# Binding a strand edge on a Cohnella chagasin domain

An exposed β-strand edge poses two chemical problems for a binder. Its backbone needs hydrogen-bond partners in register, and its mixed oily and charged side chains need neighbors that make up for the water they lose. Here the edge belongs to a proteinase inhibitor I42 chagasin domain-containing protein from Cohnella, and the partner is a 78-residue minibinder.

Target sequence: MKQRVESGAAKDSFPSFAVQDEIVLTAVQVQQVEPTDEIRIGIEIGWDNSGVWDMGELEIMLRKGGPDGEVVEWSLESCFASALTKLTYKAVGGERSQTFYLTVRSPHGRAVIRGPYWLKASVRDVR

Starting binder: GIKRPNYDLRTIKVRNPDGSYTYIIFLKDKDTGERYVFIFDAKEDKKEVVELDDVRLTMEYKGGNFVVRLKKIPKKHR

Predicted structure:
């Protein structure tokens, strides 16, 4: 393992908040990426439907290069009543320095971020 | 990058006579107009996976919570 970085917030370390329009939850940067290195990004998001009887709804994106950058991982989810979403993205090589943004939106305003939320990156040489 | 999938996903919760729940999942591919309906009878913890042309749908009931996930996958070969 050549590099590990993470960014986010632990459960109960922030006031929960509702999501409607797309927002950036957090971001990480990896550096000194070589052509044979694997980048692994782990995503974890605790969220719920605000306690209403209808479904919760959350769209999750991993964006590269900027908060409106190219989408490299995507998920659309619903829940009754809560979820702990976990996603993984993997890539080999690329730019020596890469920045990833975790963004969320709720197309009908049906999600509250309760935590935790984490964006965790590792870089390792692939054998 | 990936092409962001263009789907509508809607789920409703229906209470069965025995007090358990059935979930009905409506999925529409907004690019093709294709519509899908899935019925999930949540009598016990379980997970079901359906792969369509370019997305994977996961439906999981666990510990009283029901979660549906739609994730992009490579298109299937014929």
């Amino acid at each position: 393992m050549k590099q590990r970085v993470e960014s986010g917030a632990a459960k109960d370390s922030f006031p929960s908040f509702a999501v409607q329009d797309e927002i950036v939850l957090t971001a990480v940067q990896v550096q000194q990426v070589e052509p044979t290195d694997e980048i692994r990004i782990g995503i974890e998001i605790g969220w719920d439907n605000s306690g209403v009887w209808d479904m919760g709804e959350l769209e999750i994106m991993l964006r590269k290069g900027g908060p409106d950058g190219e989408v490299v991982e995507w998920s659309l989810e619903s829940c009754f009543a809560s979820a702990l979403t976990k996603l993984t993205y993997k890539a080999v090589g690329g730019e020596r320095s890469q920045t990833f943004y975790l963004t969320v939106r709720s197309p009908h305003g049906r999600a509250v971020i309760r935590g935790p939320y984490w964006l965790k990156a590792s870089v390792r040489d692939v054998r | 990058g990936i092409k962001r999938p263009n789907y509508d996903l809607r789920t409703i919760k229906v209470r069965n006579p025995d007090g358990s729940y059935t979930y009905i999942i409506f999925l529409k591919d907004k690019d093709t107009g294709e519509r899908y309906v899935f019925i999930f009878d949540a009598k016990e913890d379980k997970k079901e996976v359906v792969e369509l042309d370019d997305v994977r749908l996961t439906m999981e009931y666990k510990g009283g919570n029901f979660v549906v996930r739609l994730k992009k996958i490579p298109k299937k070969h014929r």

All structures, and the effects of all mutations, are computed rather than measured.

At the start, Phe66, Val68 and Leu70 in the binder's sixth strand pair backbone to backbone with target Phe80, Ser78 and Leu76. The binder's N-terminal loop and first two strands add contacts alongside. Mutations always refer to the binder, and each design is built on and compared with the running best.

## Design 1: Pro5Ser + Val68Ala + Leu70Phe

Loop residue Pro5 rests on target Trp74. Val68 pairs with target Ser78, and Leu70 lies against target Trp74 and Leu76. Following these mutations, the binder is predicted to bind less tightly, so the start remains the running best. The backbone pairing survives, but Phe70 loses its packing against target Leu76. Poorer side-chain fit may be responsible, though no mutation is isolated.

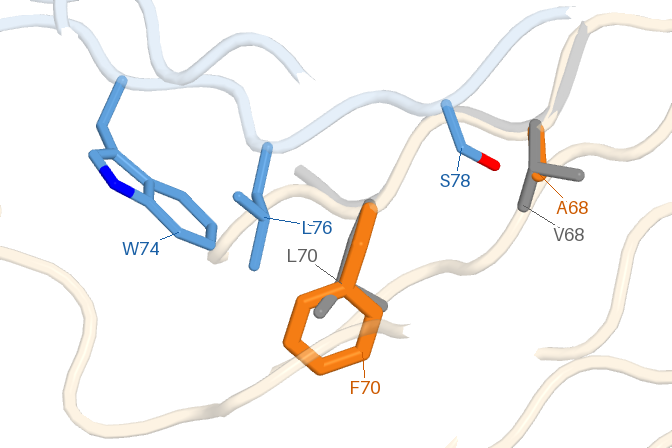
Leu70Phe and Val68Ala, with old side chains gray, new ones orange, and target Trp74, Leu76 and Ser78 blue. In every panel, a dashed line is a polar contact in that particular model; the text follows the consensus of the predictions, so the two can differ.

## Design 2: Pro5Glu + Val68Trp + Arg69Met

Pro5 touches target Trp74, Val68 pairs with target Ser78, and Arg69 forms a salt bridge with target Glu77. The modeled combination appears to impair binding severely and is dropped. No reliable bound arrangement emerges, so blaming the added bulk or the lost charge would be conjecture.

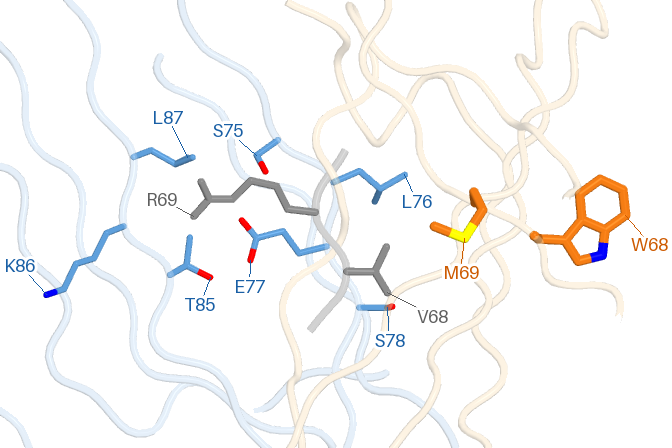
Arg69Met and Val68Trp, laid onto the earlier design's pose near target Glu77, Ser78 and Leu87.

## Design 3: Tyr7Lys + Asn65Lys + Val67Glu

First-strand Tyr7 grazes target Leu76. In the sixth strand, Asn65 hydrogen-bonds to the backbone of target Ala81 and Ser82, and Val67 touches target Ala83. My read of the prediction: probably a large loss in affinity, so none is kept. Lys65 finds no steady partner and Glu67 only brushes the target. Trading short, fitted side chains for unpaired charges plausibly loosens this end.

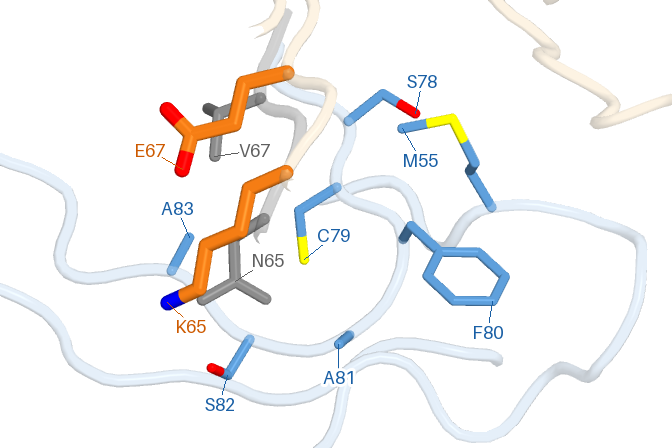
Val67Glu and Asn65Lys near target Ser78, Ala81, Ser82 and Ala83.

## Design 4: Arg4Ile + Thr11Pro

Loop residue Arg4 bridges to target Glu59 and touches target Met61, but lies near the target's positive Arg63 and Arg105. First-strand Thr11 hydrogen-bonds to target Ser78 and touches target Phe80. With these mutations, the binder is expected to bind more tightly, and both carry forward.

Ile4 settles against target Val71 and Trp74, and Pro11 against target Met55, Ser78 and Phe80. Nonpolar packing and relief from charge repulsion seem to outweigh the lost polar bonds, though each mutation's share is unknown.

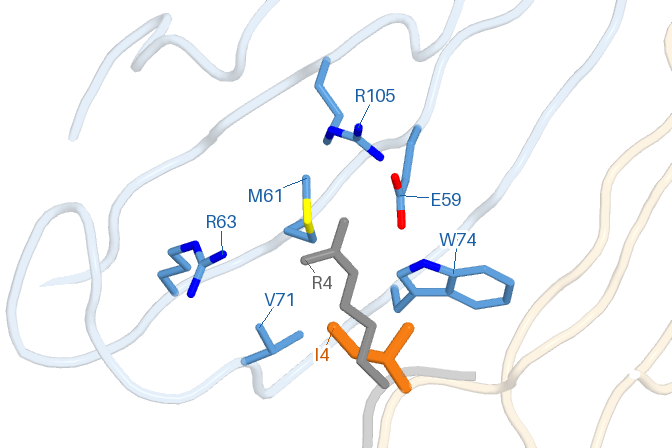
Arg4Ile among target Glu59, Met61, Arg63, Val71, Trp74 and Arg105.

## Design 5: Gly1Asn + Leu70Tyr

The backbone of Gly1 hydrogen-bonds to target Glu70, while binder Leu70 leans on target Trp74. As modeled, the pair appears to impair binding greatly and is discarded. Asn1 adds packing against target Glu70, and Tyr70 against target Leu76, but binder Ile2 and Ile4 no longer pack against target Val71. Either larger residue may displace the loop.

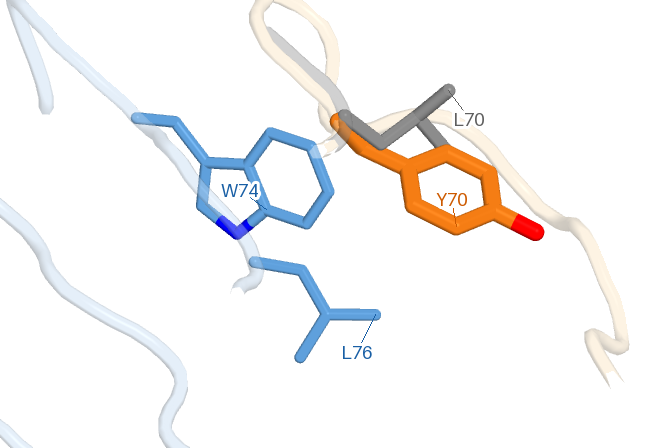
Leu70Tyr beside target Trp74 and Leu76.

## Design 6: Lys13Pro

First-strand Lys13 lies against target Phe80. My read of the model: probably a gain in affinity, and Pro13 joins the running best. It touches target Met55 as well as Phe80. Binder Tyr21 now reaches target Trp53 and Phe80, and binder Tyr23 reaches target Met55. Proline often disrupts strands, but here its compact ring may let neighboring residues approach this hydrophobic patch.

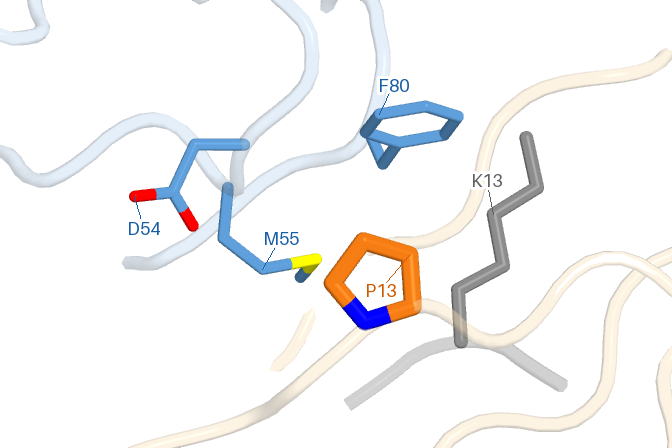
Lys13Pro near target Asp54, Met55 and Phe80.

## Design 7: Phe66Leu

Phe66 pairs with the backbone of target Phe80 and presses against target Met55. Following this mutation, the binder is predicted to bind less tightly, so phenylalanine stays. Leu66 keeps the pairing but loses target Met55, suggesting that hydrophobicity is not enough without the ring's reach.

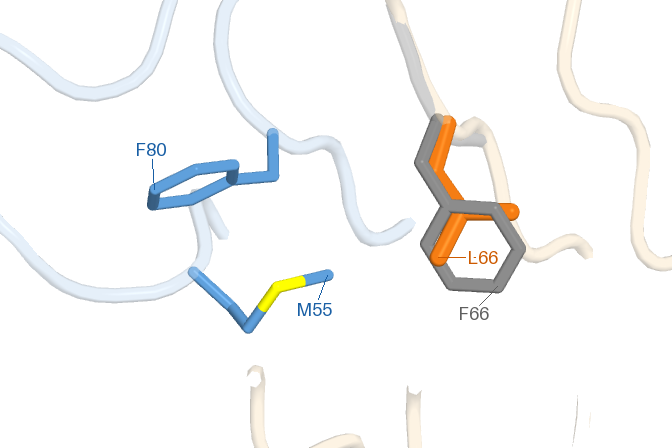
Phe66Leu beside target Met55 and Phe80.

## Design 8: Tyr21Met + Val68Tyr + Leu70Phe

Second-strand Tyr21 touches target Trp53 and Phe80, while Val68 and Leu70 pair with target Ser78 and Leu76. Modeled together, the mutations appear to impair binding badly and are dropped. The binder's placement is too uncertain to show contacts. One guess is that the new rings crowd the paired strand.

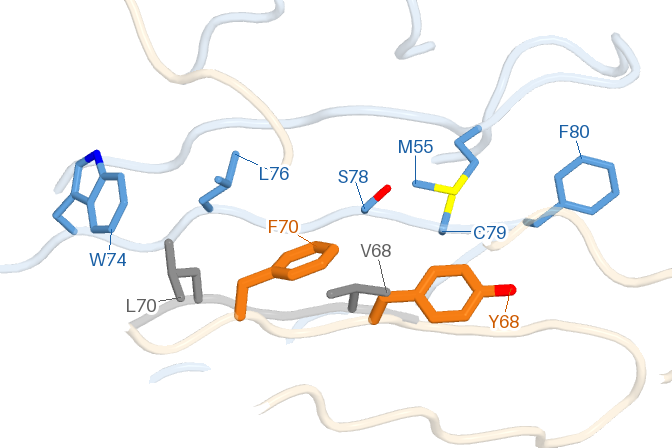
Val68Tyr and Leu70Phe near target Trp74, Leu76, Ser78 and Phe80.

## Design 9: Pro11Val

Pro11 sits against target Met55 and Ser78. I read the prediction as a probable loss in affinity, so proline stays. Val11 retains target Met55 but not Ser78, and binder Lys71 slips off target Leu87. Although valine generally suits strands, proline's shape seems to fit this spot better.

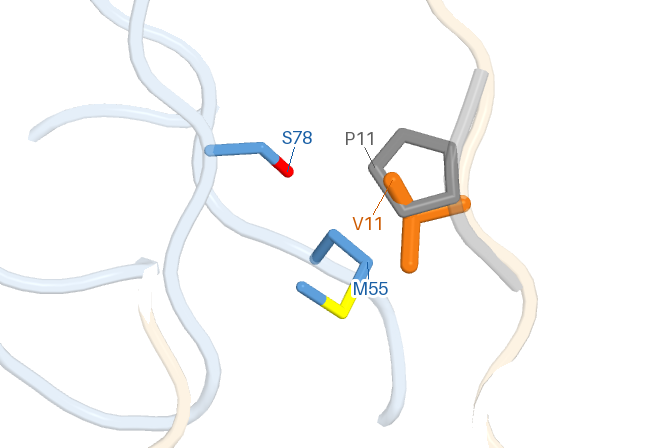
Pro11Val beside target Met55 and Ser78.

## Design 10: Pro5Met + Val67Ile

Pro5 contacts target Trp74, and Val67 contacts target Ala83. After these mutations, the binder is expected to bind far less tightly, and neither is kept. Ile67 preserves its contact, but Met5 only skims target Trp74, which binder Leu70 also stops packing against. That points toward the lost proline without proving it responsible.

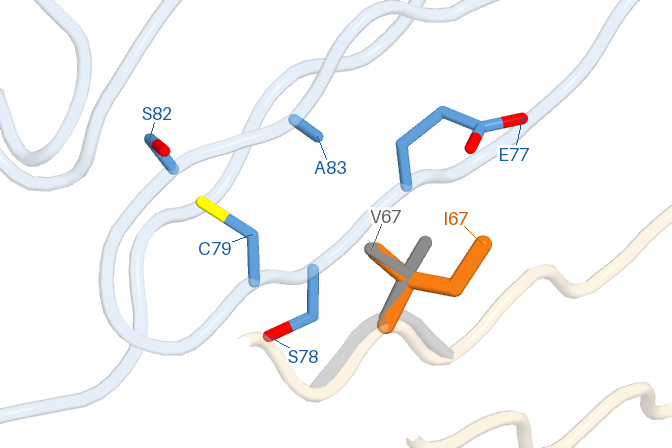
Val67Ile near target Glu77, Ser78 and Ala83.

## Design 11: Ile2Tyr + Ile4Met + Leu9Phe

Ile2 pairs with the backbone of target Val71 and lies along target Val71 to Glu73. Ile4 touches target Trp74, and Leu9 target Leu76. The modeled set appears to weaken binding sharply and is discarded. Met4 and Phe9 both gain contacts, but Tyr2 has no steady hold. Losing that loop anchor probably outweighs the additions.

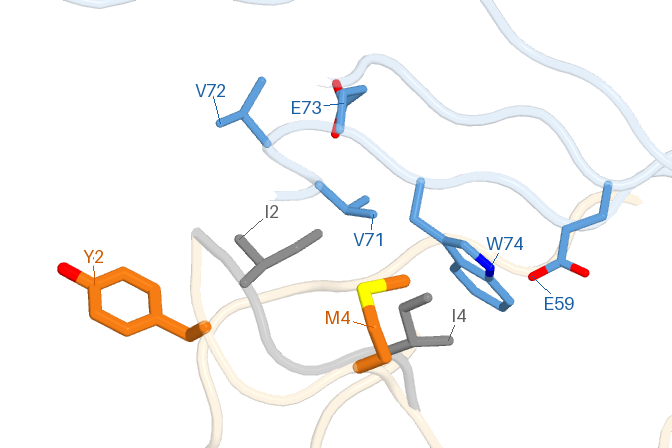
Ile2Tyr and Ile4Met near target Val71, Val72, Glu73 and Trp74.

## Design 12: Ile12Val + Arg15Leu

In the first strand, Ile12 grazes target Met55 and Arg15 grazes target Trp53. My read of the prediction: probably no real difference, and the running best stands. Val12 remains marginal and Leu15 makes no steady contact, as befits positions at the rim of an interface.

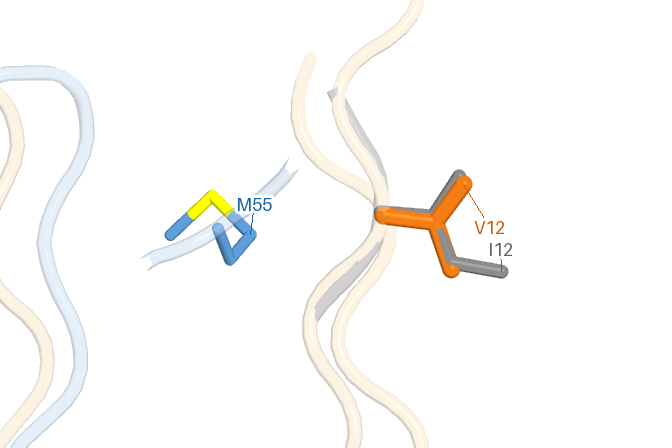
Ile12Val beside target Met55.

## Design 13: Leu70Tyr + Lys71Arg

Leu70 touches target Trp74, while Lys71 bridges to target Glu73 and rests on target Leu87. With both mutations, the binder is predicted to bind much less tightly, so they are dropped. Tyr70 adds packing against target Leu76. Arg71 keeps the salt bridge and trades target Leu87 for target Trp74 and Ser75. These contacts do not explain the loss, although Tyr70 is shared with design 5.

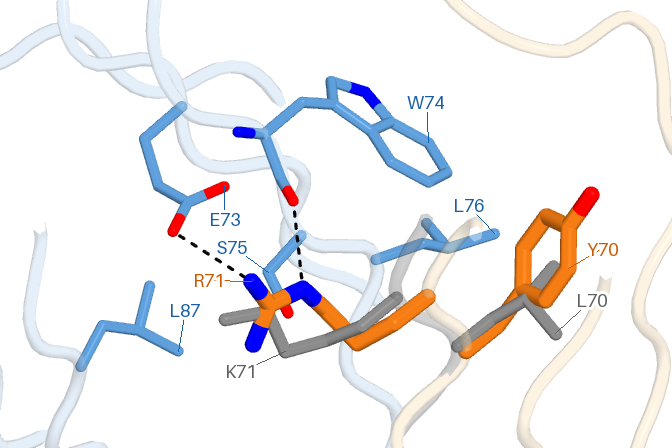
Lys71Arg and Leu70Tyr near target Glu73, Trp74, Leu76 and Leu87.

## Design 14: Pro13Tyr + Arg69Phe

Pro13 touches target Met55 and Phe80. Arg69 bonds to target Glu77 and the backbone of target Lys86. In the model, this pair appears to impair binding strongly and is not kept. Tyr13 hydrogen-bonds to the backbone of target Trp53, but binder Tyr21 loses its packing. Phe69 lies against target Glu77 with no polar bond, and covering a carboxylate without partnering it is likely costly.

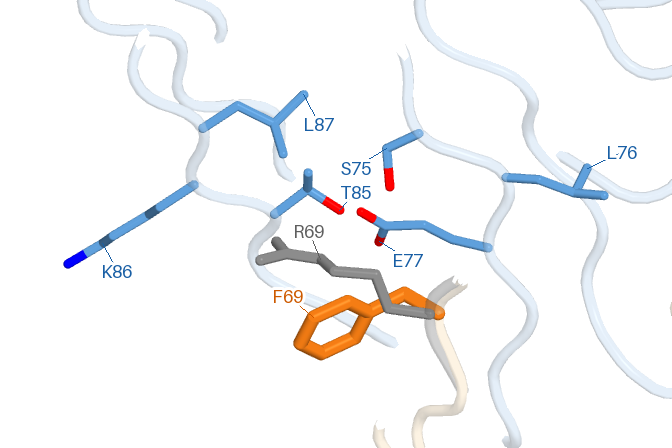
Arg69Phe near target Glu77, Lys86 and Leu87.

## Design 15: Pro5Val + Leu9Val + Phe66Trp

Pro5, Leu9 and Phe66 touch target Trp74, Leu76 and Met55, respectively. My read of the model: probably a steep loss in affinity, leaving the running best unchanged. No dependable complex is predicted. The replacements are all hydrophobic, so shape may be the trouble.

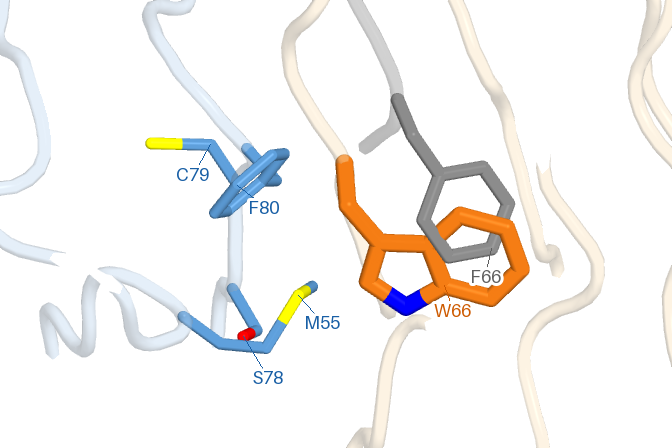
Phe66Trp, laid onto the earlier design's pose near target Met55, Ser78 and Phe80.

## Design 16: Ile4Arg + Pro13Lys + Val67Ile

Ile4 touches target Trp74, Pro13 target Met55 and Phe80, and Val67 target Ala83. Following these mutations, the binder is expected to bind less tightly, and none carries forward. Arg4 regains its salt bridge along with its positive neighbors, while binder Tyr21 and Tyr23 lose the contacts that came with Pro13. Undoing earlier gains is the likely cause, since Ile67 keeps valine's contact.

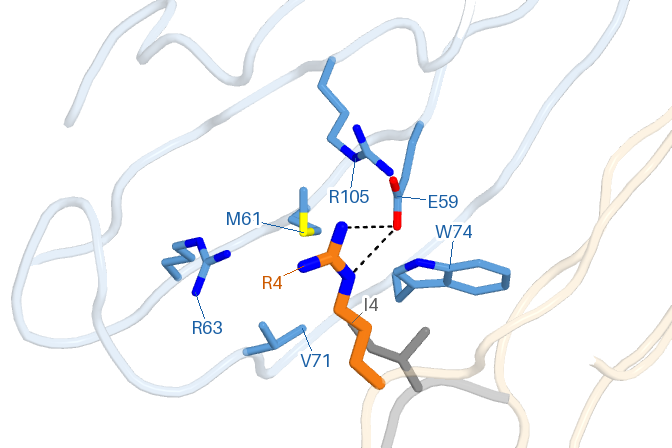
Ile4Arg among target Glu59, Arg63, Trp74 and Arg105.

## Design 17: Leu57Val + Arg69Asn + Lys72Tyr

Fifth-strand Leu57 has no steady target contact. Arg69 bridges to target Glu77, and Lys72 only brushes target Trp74. The modeled combination appears to enhance binding and becomes the running best.

Asn69 hydrogen-bonds to target Ser75 and Glu77, and Tyr72 both packs against target Trp74 and pairs with its backbone. Val57 still has no steady contact, and binder Pro13 loses its packing. A longer strand pairing, with target Glu77 still partnered, plausibly explains the gain, though no mutation is tested alone.

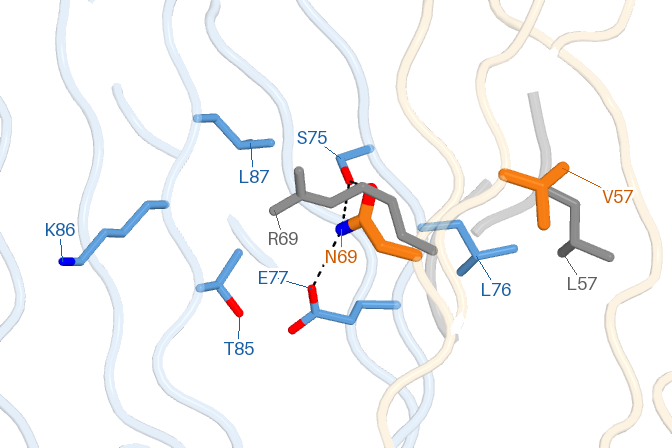
Arg69Asn and Leu57Val, shown with target Ser75, Glu77 and Leu87.

## Design 18: Pro5Phe

Pro5 now shares target Trp74 with binder Ile4, Leu70 and Tyr72. I read the prediction as a probable large loss in affinity, so proline stays. Phe5 still touches that tryptophan and binder Ile2 joins it, but Tyr72 loses its packing there. Since smaller replacements also appear in losing designs, proline's backbone constraint may matter alongside any crowding.

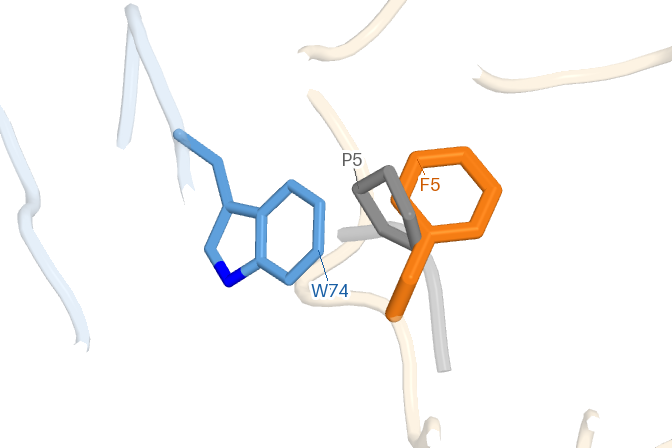
Pro5Phe beside target Trp74.

## The resulting binder

The overall best is design 17, carrying Arg4Ile + Thr11Pro + Lys13Pro + Leu57Val + Arg69Asn + Lys72Tyr. It is predicted to bind far better than the start, with a confidently modeled interface.

Final sequence: GIKIPNYDLRPIPVRNPDGSYTYIIFLKDKDTGERYVFIFDAKEDKKEVVELDDVRVTMEYKGGNFVVNLKYIPKKHR

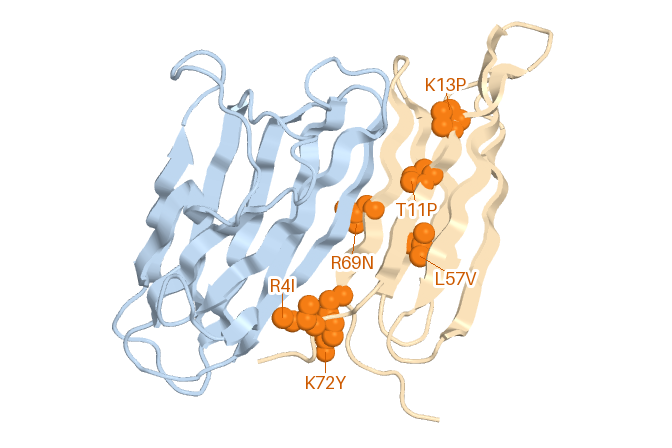
The whole final complex, with the target pale blue, the binder pale orange, and side chains that differ from the start as orange spheres.

## What this target wants from a binder

The predictions favor an extended backbone pairing, with binder positions 66, 68, 70 and 72 facing target Phe80, Ser78, Leu76 and Trp74. Binder Ile2 and Asn65 hold the two ends of the site.

They also favor closely fitted nonpolar packing. Binder Ile4, Pro5, Leu70 and Tyr72 surround target Trp74, while binder Pro11 and Phe66 cover target Met55. Single mutations support phenylalanine at 66 and proline at 5, 11 and 13, although Pro13 no longer packs against the target in the final complex. Opposite target Glu77, position 69 seems to need a hydrogen-bonding side chain, but not necessarily a charge.

Evidence from combined mutations argues against aromatic rings at binder positions 2, 68 and 70, charges at 65 and 67, nonpolar residues at 69, and arginine at 4 near the target's own arginines. In these models, extra contacts from a larger side chain seldom help when an existing anchor is lost.